Q: What surface does this minibinder cover on its target, a response regulator receiver domain-containing protein from Terriglobus?

Target sequence: MSILRLDGDSAFPPPPHDAVAQFSERSAPRRRRVLVVDDERLITDTVVQILNIHGYDAFGAYSANEAMKLAENFHPDFLLSDVMMPGTNGIELAVAVQEMLPTVQVLLFSGQAGTSQLIENRNLPFALEAKPIHPDKLIKTLENLGRRRR

Starting binder: MSRRDESDLLWKVYQRYERLSKRDPSLSEIVSELDLDEFLRALAEDVEEGGFEDDDESFLEYLERRARRR

Structure prediction before any mutation:
Amino acid sequence: MSILRLDGDSAFPPPPHDAVAQFSERSAPRRRRVLVVDDERLITDTVVQILNIHGYDAFGAYSANEAMKLAENFHPDFLLSDVMMPGTNGIELAVAVQEMLPTVQVLLFSGQAGTSQLIENRNLPFALEAKPIHPDKLIKTLENLGRRRR
Amino acid sequence: MSRRDESDLLWKVYQRYERLSKRDPSLSEIVSELDLDEFLRALAEDVEEGGFEDDDESFLEYLERRARRR
Repeated sequence: MSILRLDGDSAFPPPPHDAVAQFSERSAPRRRRVLVVDDERLITDTVVQILNIHGYDAFGAYSANEAMKLAENFHPDFLLSDVMMPGTNGIELAVAVQEMLPTVQVLLFSGQAGTSQLIENRNLPFALEAKPIHPDKLIKTLENLGRRRR
Repeated sequence: MSRRDESDLLWKVYQRYERLSKRDPSLSEIVSELDLDEFLRALAEDVEEGGFEDDDESFLEYLERRARRR
């Protein structure tokens, strides 16, 4: 965006600065992409449906291995994963996905108290929620995570 | 069915199954036999017709009935 010569006594407000010119005004934003991971298929699919009806583009995986393959191609904005899964757990999955996709925002879920201690003991920056999580709270949490962190 | 009603139904499925699956881990095998899209659609119709009790045991019976194909 060219710098407008707006600052003299020609008193009309300029368009906002160059950063504004980078974006299409009023263009519809693309849906945020969410990869949902839980080895319980009914839970995964139900959460995916909740997210889709609330305007997200959600996709499900039922294992860490499946999730890794999908993340590589789907490029999610959010990773939502159960912590306790057979094989590779959700904490290890989140580390691996974040290495592949550094901008991904991670939300972990646990049905057990004390899981937050596992994340804190590893000094990992992952948000954690108890499951089941109400749809209204889930959406609010994703909105909060979608804000810039750092 | 409205978006809000669908969200409420999905929430009920989520919380009930989360509770039941902790009680009986074998439910995952039953669920593996379901077409989940069909299951949720059928459940929504049954709830709308008012013939569905809203408790864990009724949900479990419904889940098991839908998993048994005829």

A: It covers the target's helical stretch from Arg41 to His54, the adjoining Glu40, and a patch from Lys131 to Pro135. The binder's first helix makes most of the contacts, with a few from its second and third. All structures and binding effects here are computed predictions, not measurements.

Q: Each trial is compared with the parent, the best design so far. What does Glu18→His/Leu36→Lys do?

A: Predicted affinity is much lower. In the first helix, His18 still touches the target's Lys131 and Pro132 but lacks the glutamate's salt bridge to Lys131. In the third, Lys36 stays against the target's Asp45 and loses Leu42. Either loss could matter.

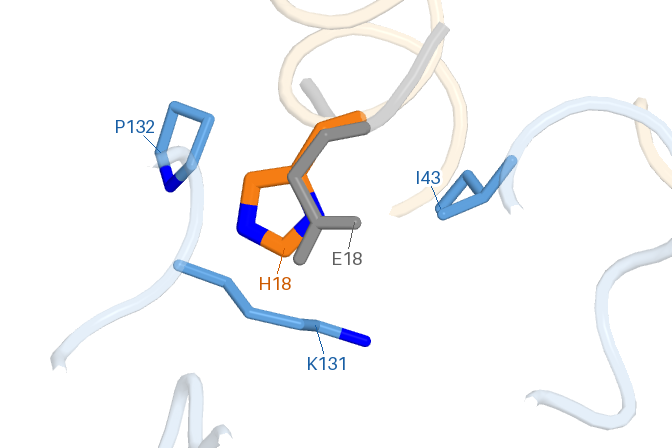
Glu18→His beside the target's Ile43, Lys131 and Pro132, with the old side chain gray, the new one orange and target residues blue. These views use one predicted model apiece and draw its polar contacts as dashes; the text counts only contacts that most of the models share.

Q: And Glu18→Phe/Leu36→Asp?

A: The modelled interaction gets far weaker. Phe18 lies against the same target residues but cannot pair with a charge. Asp36 gains a salt bridge to the target's Arg41, yet leaves Leu42 and sits near the like-charged Asp45. The binder's Asp37 also loses its hydrogen bond to the target's Gln49.

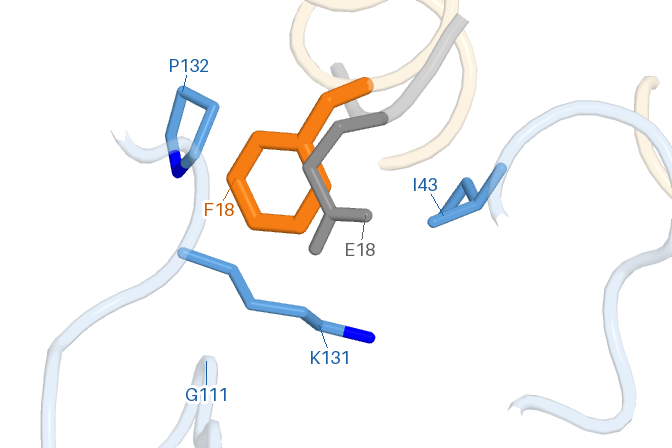
Glu18→Phe with the target's Ile43, Lys131 and Pro132.

Q: What about Glu18→Lys/Ser28→Ala?

A: Predicted binding is sharply reduced, and the binder cannot be placed reliably. Ser28, in the second helix, only grazes the target's Glu40 in the parent. The likelier cause is Lys18, which would put a positive charge by the target's Lys131.

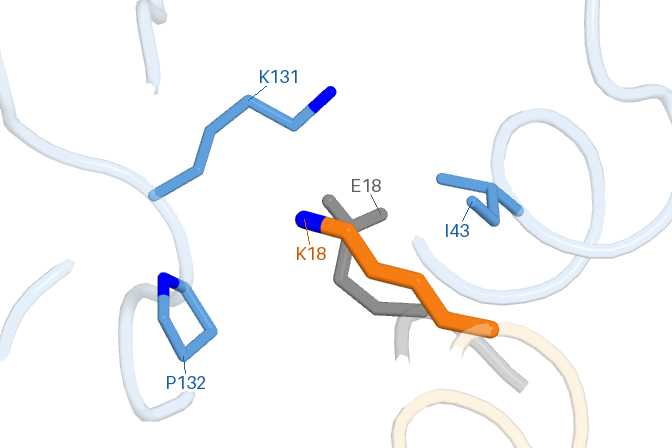
Glu18→Lys near the target's Ile43, Lys131 and Pro132.

Q: How does Ser32→Asp/Arg70→Gln fare?

A: It is expected to enhance affinity, and becomes the parent. Ser32, in the second helix, hardly reaches the target's Arg41, whereas Asp32 forms a salt bridge with it. That is the plausible source of the gain, since position 70 has no lasting contact either way, though neither substitution is tested alone. The binder's Ser7 also gains a hydrogen bond to the target's His54, while Asp37 loses its bond to Gln49.

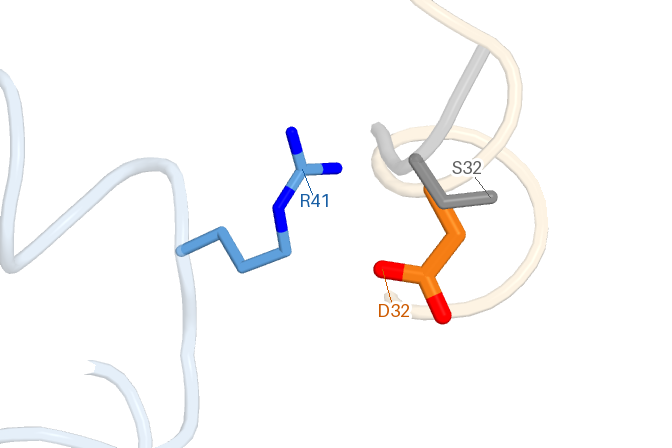
Ser32→Asp with the target's Arg41.

Q: What follows from Ser7→Val/Asp37→Ser?

A: Predicted binding is essentially unchanged, so the parent stays. Val7 trades the first helix's hydrogen bond to the target's His54 for nonpolar contact with Ile53, His54 and Pro135. Ser37 removes a negative charge near the target's Asp45 but makes no steady contact.

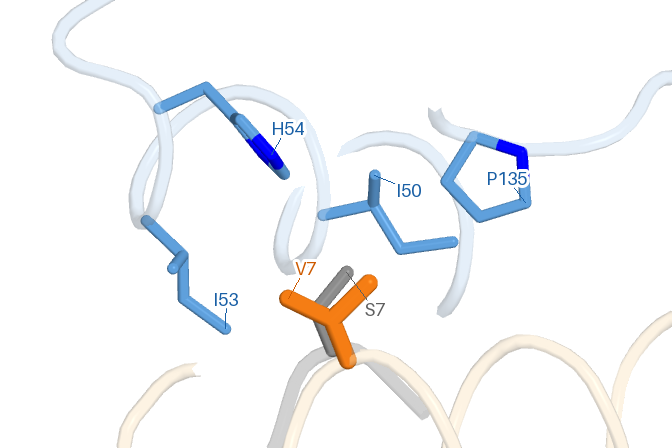
Ser7→Val among the target's Ile50, Ile53, His54 and Pro135.

Q: And Tyr14→Ala/Leu34→Gly/Phe59→Leu?

A: Predicted affinity is far lower, with no dependable binding arrangement. The parent's Tyr14 rests against the target's Ile43, Val47, Pro132 and Ile133, a space alanine could hardly fill. Leu34, in a loop, and Phe59, in the fourth helix, only brush the target, but replacing them might disturb the binder's fold.

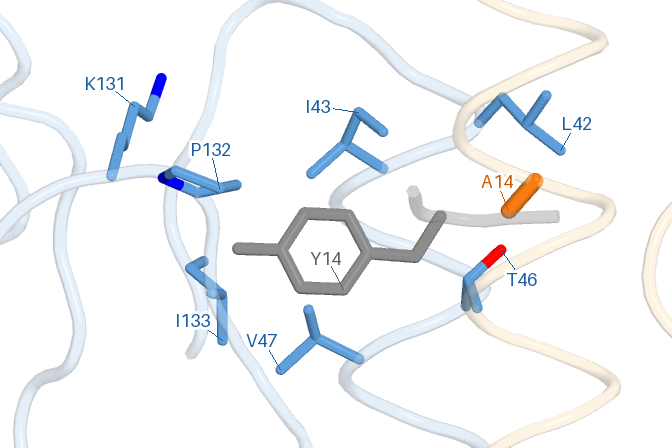
Tyr14→Ala facing the target's Ile43, Val47, Pro132 and Ile133.

Q: What happens with Tyr14→His/Glu18→Pro?

A: The pair is expected to reduce affinity greatly, and the binder's position is uncertain. Histidine offers a smaller, more polar ring at position 14. Proline cannot keep the salt bridge to the target's Lys131 and may distort the first helix.

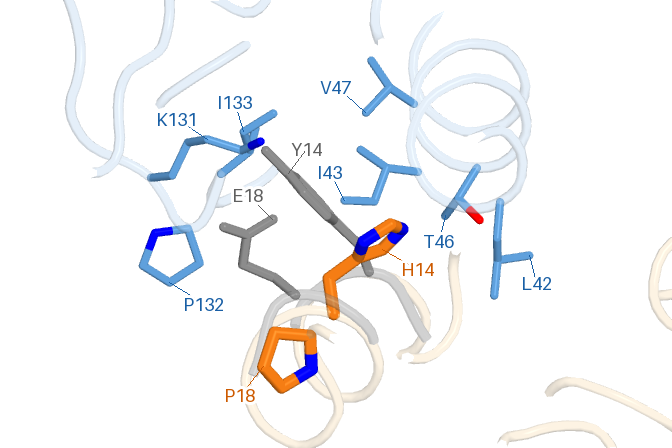
Tyr14→His/Glu18→Pro near the target's Ile43, Lys131 and Pro132.

Q: How about Tyr14→Thr/Leu34→Arg?

A: The modelled interaction gets much weaker, again without a trustworthy placement. Threonine may be too short to reach the surface that tyrosine covers, and Arg34 could repel the target's nearby Arg41. Their effects cannot be separated.

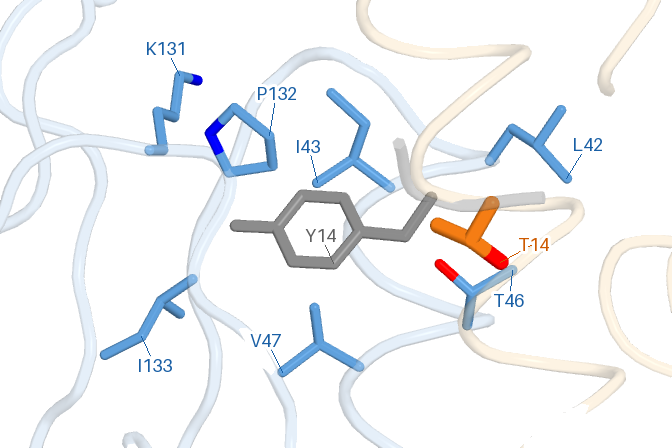
Tyr14→Thr, laid onto the parent's pose, with the target's Ile43, Thr46, Val47 and Pro132.

Q: What does Ser7→Val/Trp11→Phe/Tyr14→Gln do?

A: Predicted affinity is higher, and all three substitutions pass into the new parent. Val7 gives up the hydrogen bond to the target's His54 and nestles among Ile50, Ile53, His54 and Pro135. Phe11 covers Pro132 through Pro135, as tryptophan does. Gln14 leaves the target's Val47, Pro132 and Ile133, but keeps Ile43 and hydrogen-bonds to Thr46.

Position 14 therefore need not be aromatic. Glutamine may combine reach and hydrogen bonding in a way that alanine, histidine and threonine do not. Still, each comes with different companions, and no single substitution can take the credit.

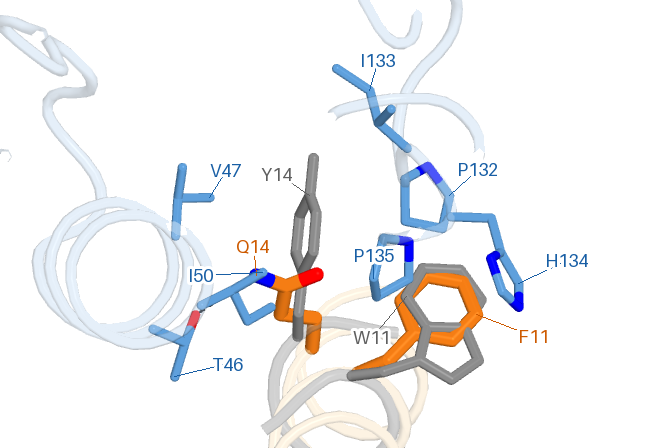
Tyr14→Gln/Trp11→Phe with the target's Thr46, Val47 and Pro132 through Pro135.

Q: And Ser28→Arg/Leu36→Pro/Asp37→Ser?

A: Predicted binding is about the same, and the parent is kept. Where serine has no stable contact, Arg28 forms a salt bridge and a backbone hydrogen bond with the target's Asp39. Pro36 adds the target's Leu42 to its contacts with Arg41 and Asp45, and Ser37 hydrogen-bonds to Asp45. These additions bring no clear predicted gain.

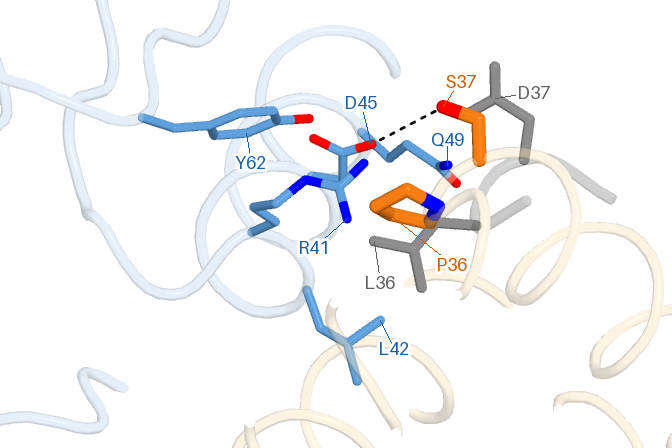
Leu36→Pro/Asp37→Ser beside the target's Arg41, Leu42, Asp45 and Gln49.

Q: What about Ser28→Arg/Leu36→Pro/Glu57→Ala?

A: This combination is expected to reduce affinity. Arg28 again pairs with the target's Asp39, while Pro36, like leucine, touches Arg41 and Asp45. Position 57, in the fourth helix, stays off the target. Unlike the previous trial, this one keeps Asp37 and loses Glu57, and either difference could be responsible.

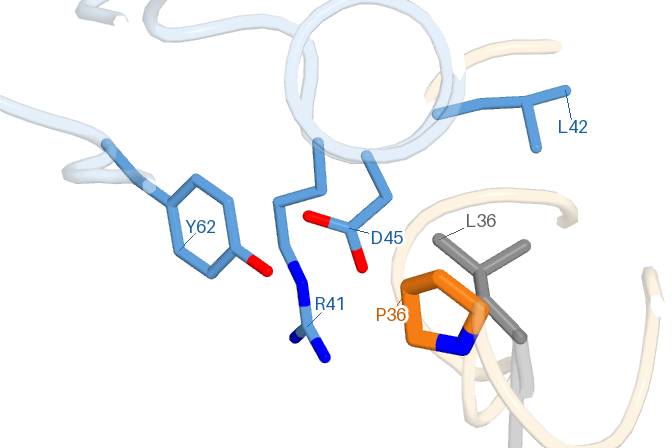
Leu36→Pro with the target's Arg41, Leu42 and Asp45.

Q: How does Gln15→Lys/Glu64→Arg compare?

A: The modelled interaction gets weaker. Lys15, in the first helix, leans on the target's Pro132, which glutamine only skims, and position 64 makes no persistent contact before or after. Both substitutions make the binder more positive, but the contacts do not explain the decline.

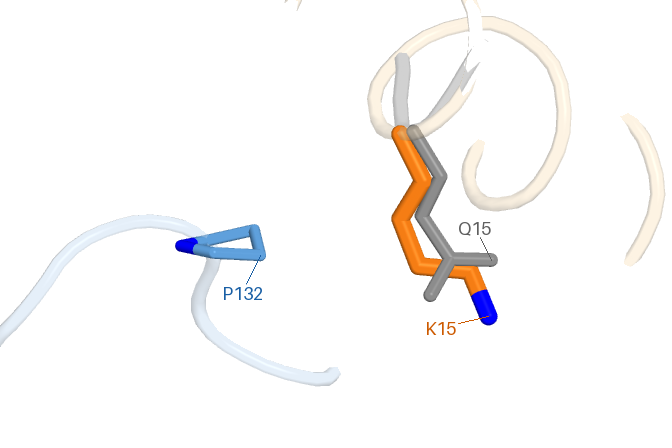
Gln15→Lys by the target's Pro132, with the old binder laid onto the new pose.

Q: And Glu6→Arg/Leu36→Pro?

A: There is no appreciable change in predicted affinity. Arg6 preserves the first helix's contact with the target's Ile53 and adds a hydrogen bond to Gln49, while Pro36 picks up Leu42. Both seem tolerated, but neither is carried forward.

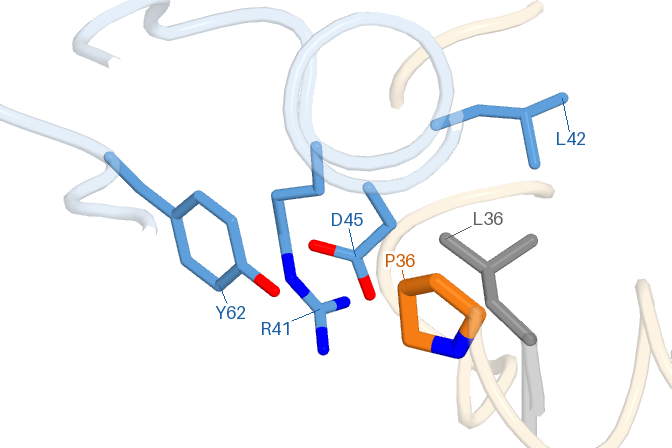
Leu36→Pro next to the target's Arg41, Leu42 and Asp45.

Q: What comes of Ser28→Arg/Glu33→Gln?

A: Predicted binding holds roughly level, leaving the parent in place. Arg28 bridges to the target's Asp39 and also touches Glu40. Gln33, in the second helix, just reaches the target's Arg41. The Asp39 salt bridge recurs without a predicted benefit, perhaps because water competes for charges at the interface's edge.

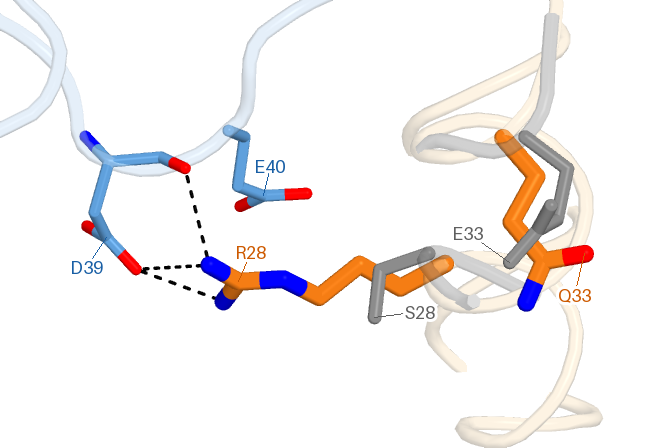
Ser28→Arg/Glu33→Gln with the target's Asp39 and Glu40.

Q: What about Leu34→Ile/Glu49→Ala?

A: Predicted affinity is lower. Ile34, like leucine, makes only glancing contact with the target's Arg41, and the binder's position 49, in the third helix, has no steady partner on the target either way. The contacts leave this result unexplained.

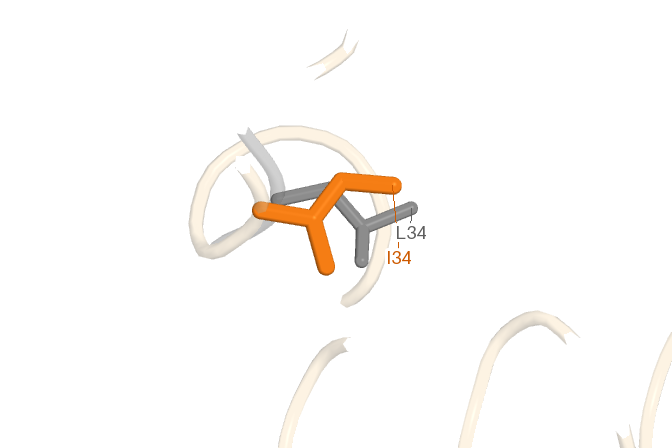
Leu34→Ile, with no target residue close enough to be drawn.

Q: And Arg4→Tyr/Tyr17→Ile?

A: Predicted binding is strongly reduced. Tyr4 loses the arginine's salt bridge to the target's Asp136. Ile17 still touches the target's Glu40, Leu42 and Ile43, but has no hydroxyl to hydrogen-bond with Glu40. Polar links at both ends of the first helix's contact surface disappear together, which probably explains the drop.

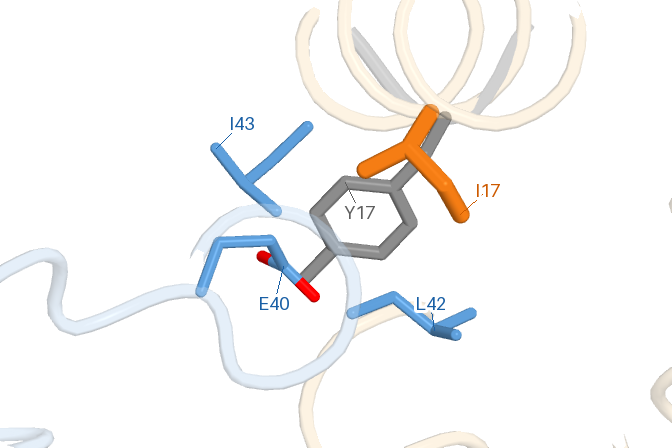
Tyr17→Ile with the target's Glu40, Leu42 and Ile43, the old binder laid onto the new pose.

Q: Which design is best overall?

A: The one carrying Ser7→Val/Trp11→Phe/Tyr14→Gln/Ser32→Asp/Arg70→Gln. Its predicted affinity is far higher than the starting binder's, and its interface is modelled with confidence.

Final binder: MSRRDEVDLLFKVQQRYERLSKRDPSLSEIVDELDLDEFLRALAEDVEEGGFEDDDESFLEYLERRARRQ

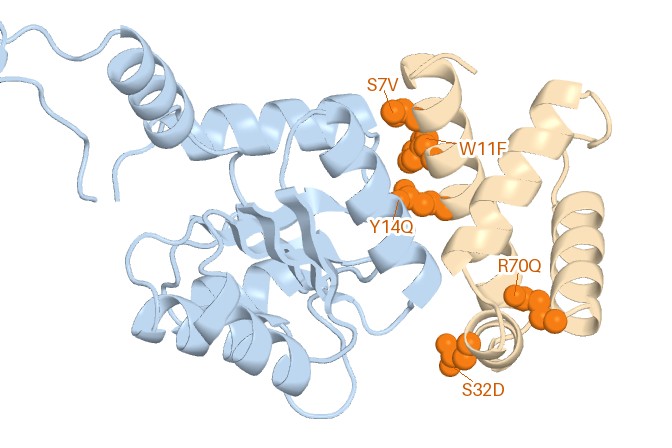
The whole final complex, with the target pale blue, the binder pale orange and the side chains that differ from the start as orange spheres.

Q: What does this target want from a binder?

A: The predictions favor a helix with a largely nonpolar center. The binder's Val7 and Leu10 cover the target's surface around Ile50, an aromatic ring at position 11 lies over Pro132 through Pro135, and Val13 and Val31 meet Leu42. At position 14, glutamine reaching the target's Thr46 suits the design with Val7 and Phe11.

Around that center, they favor matched polar partners: the binder's Arg4 for the target's Asp136, Tyr17 for Glu40, Glu18 for Lys131 and Asp32 for Arg41. Positions 6, 28, 36 and 37 accept some changes without a clear predicted gain.

They disfavor replacing Glu18, shortening position 14 to alanine or threonine, putting histidine there, charging position 36, and removing Arg4 and Tyr17 together. Each warning comes from combined substitutions, so the share of any one position remains an inference.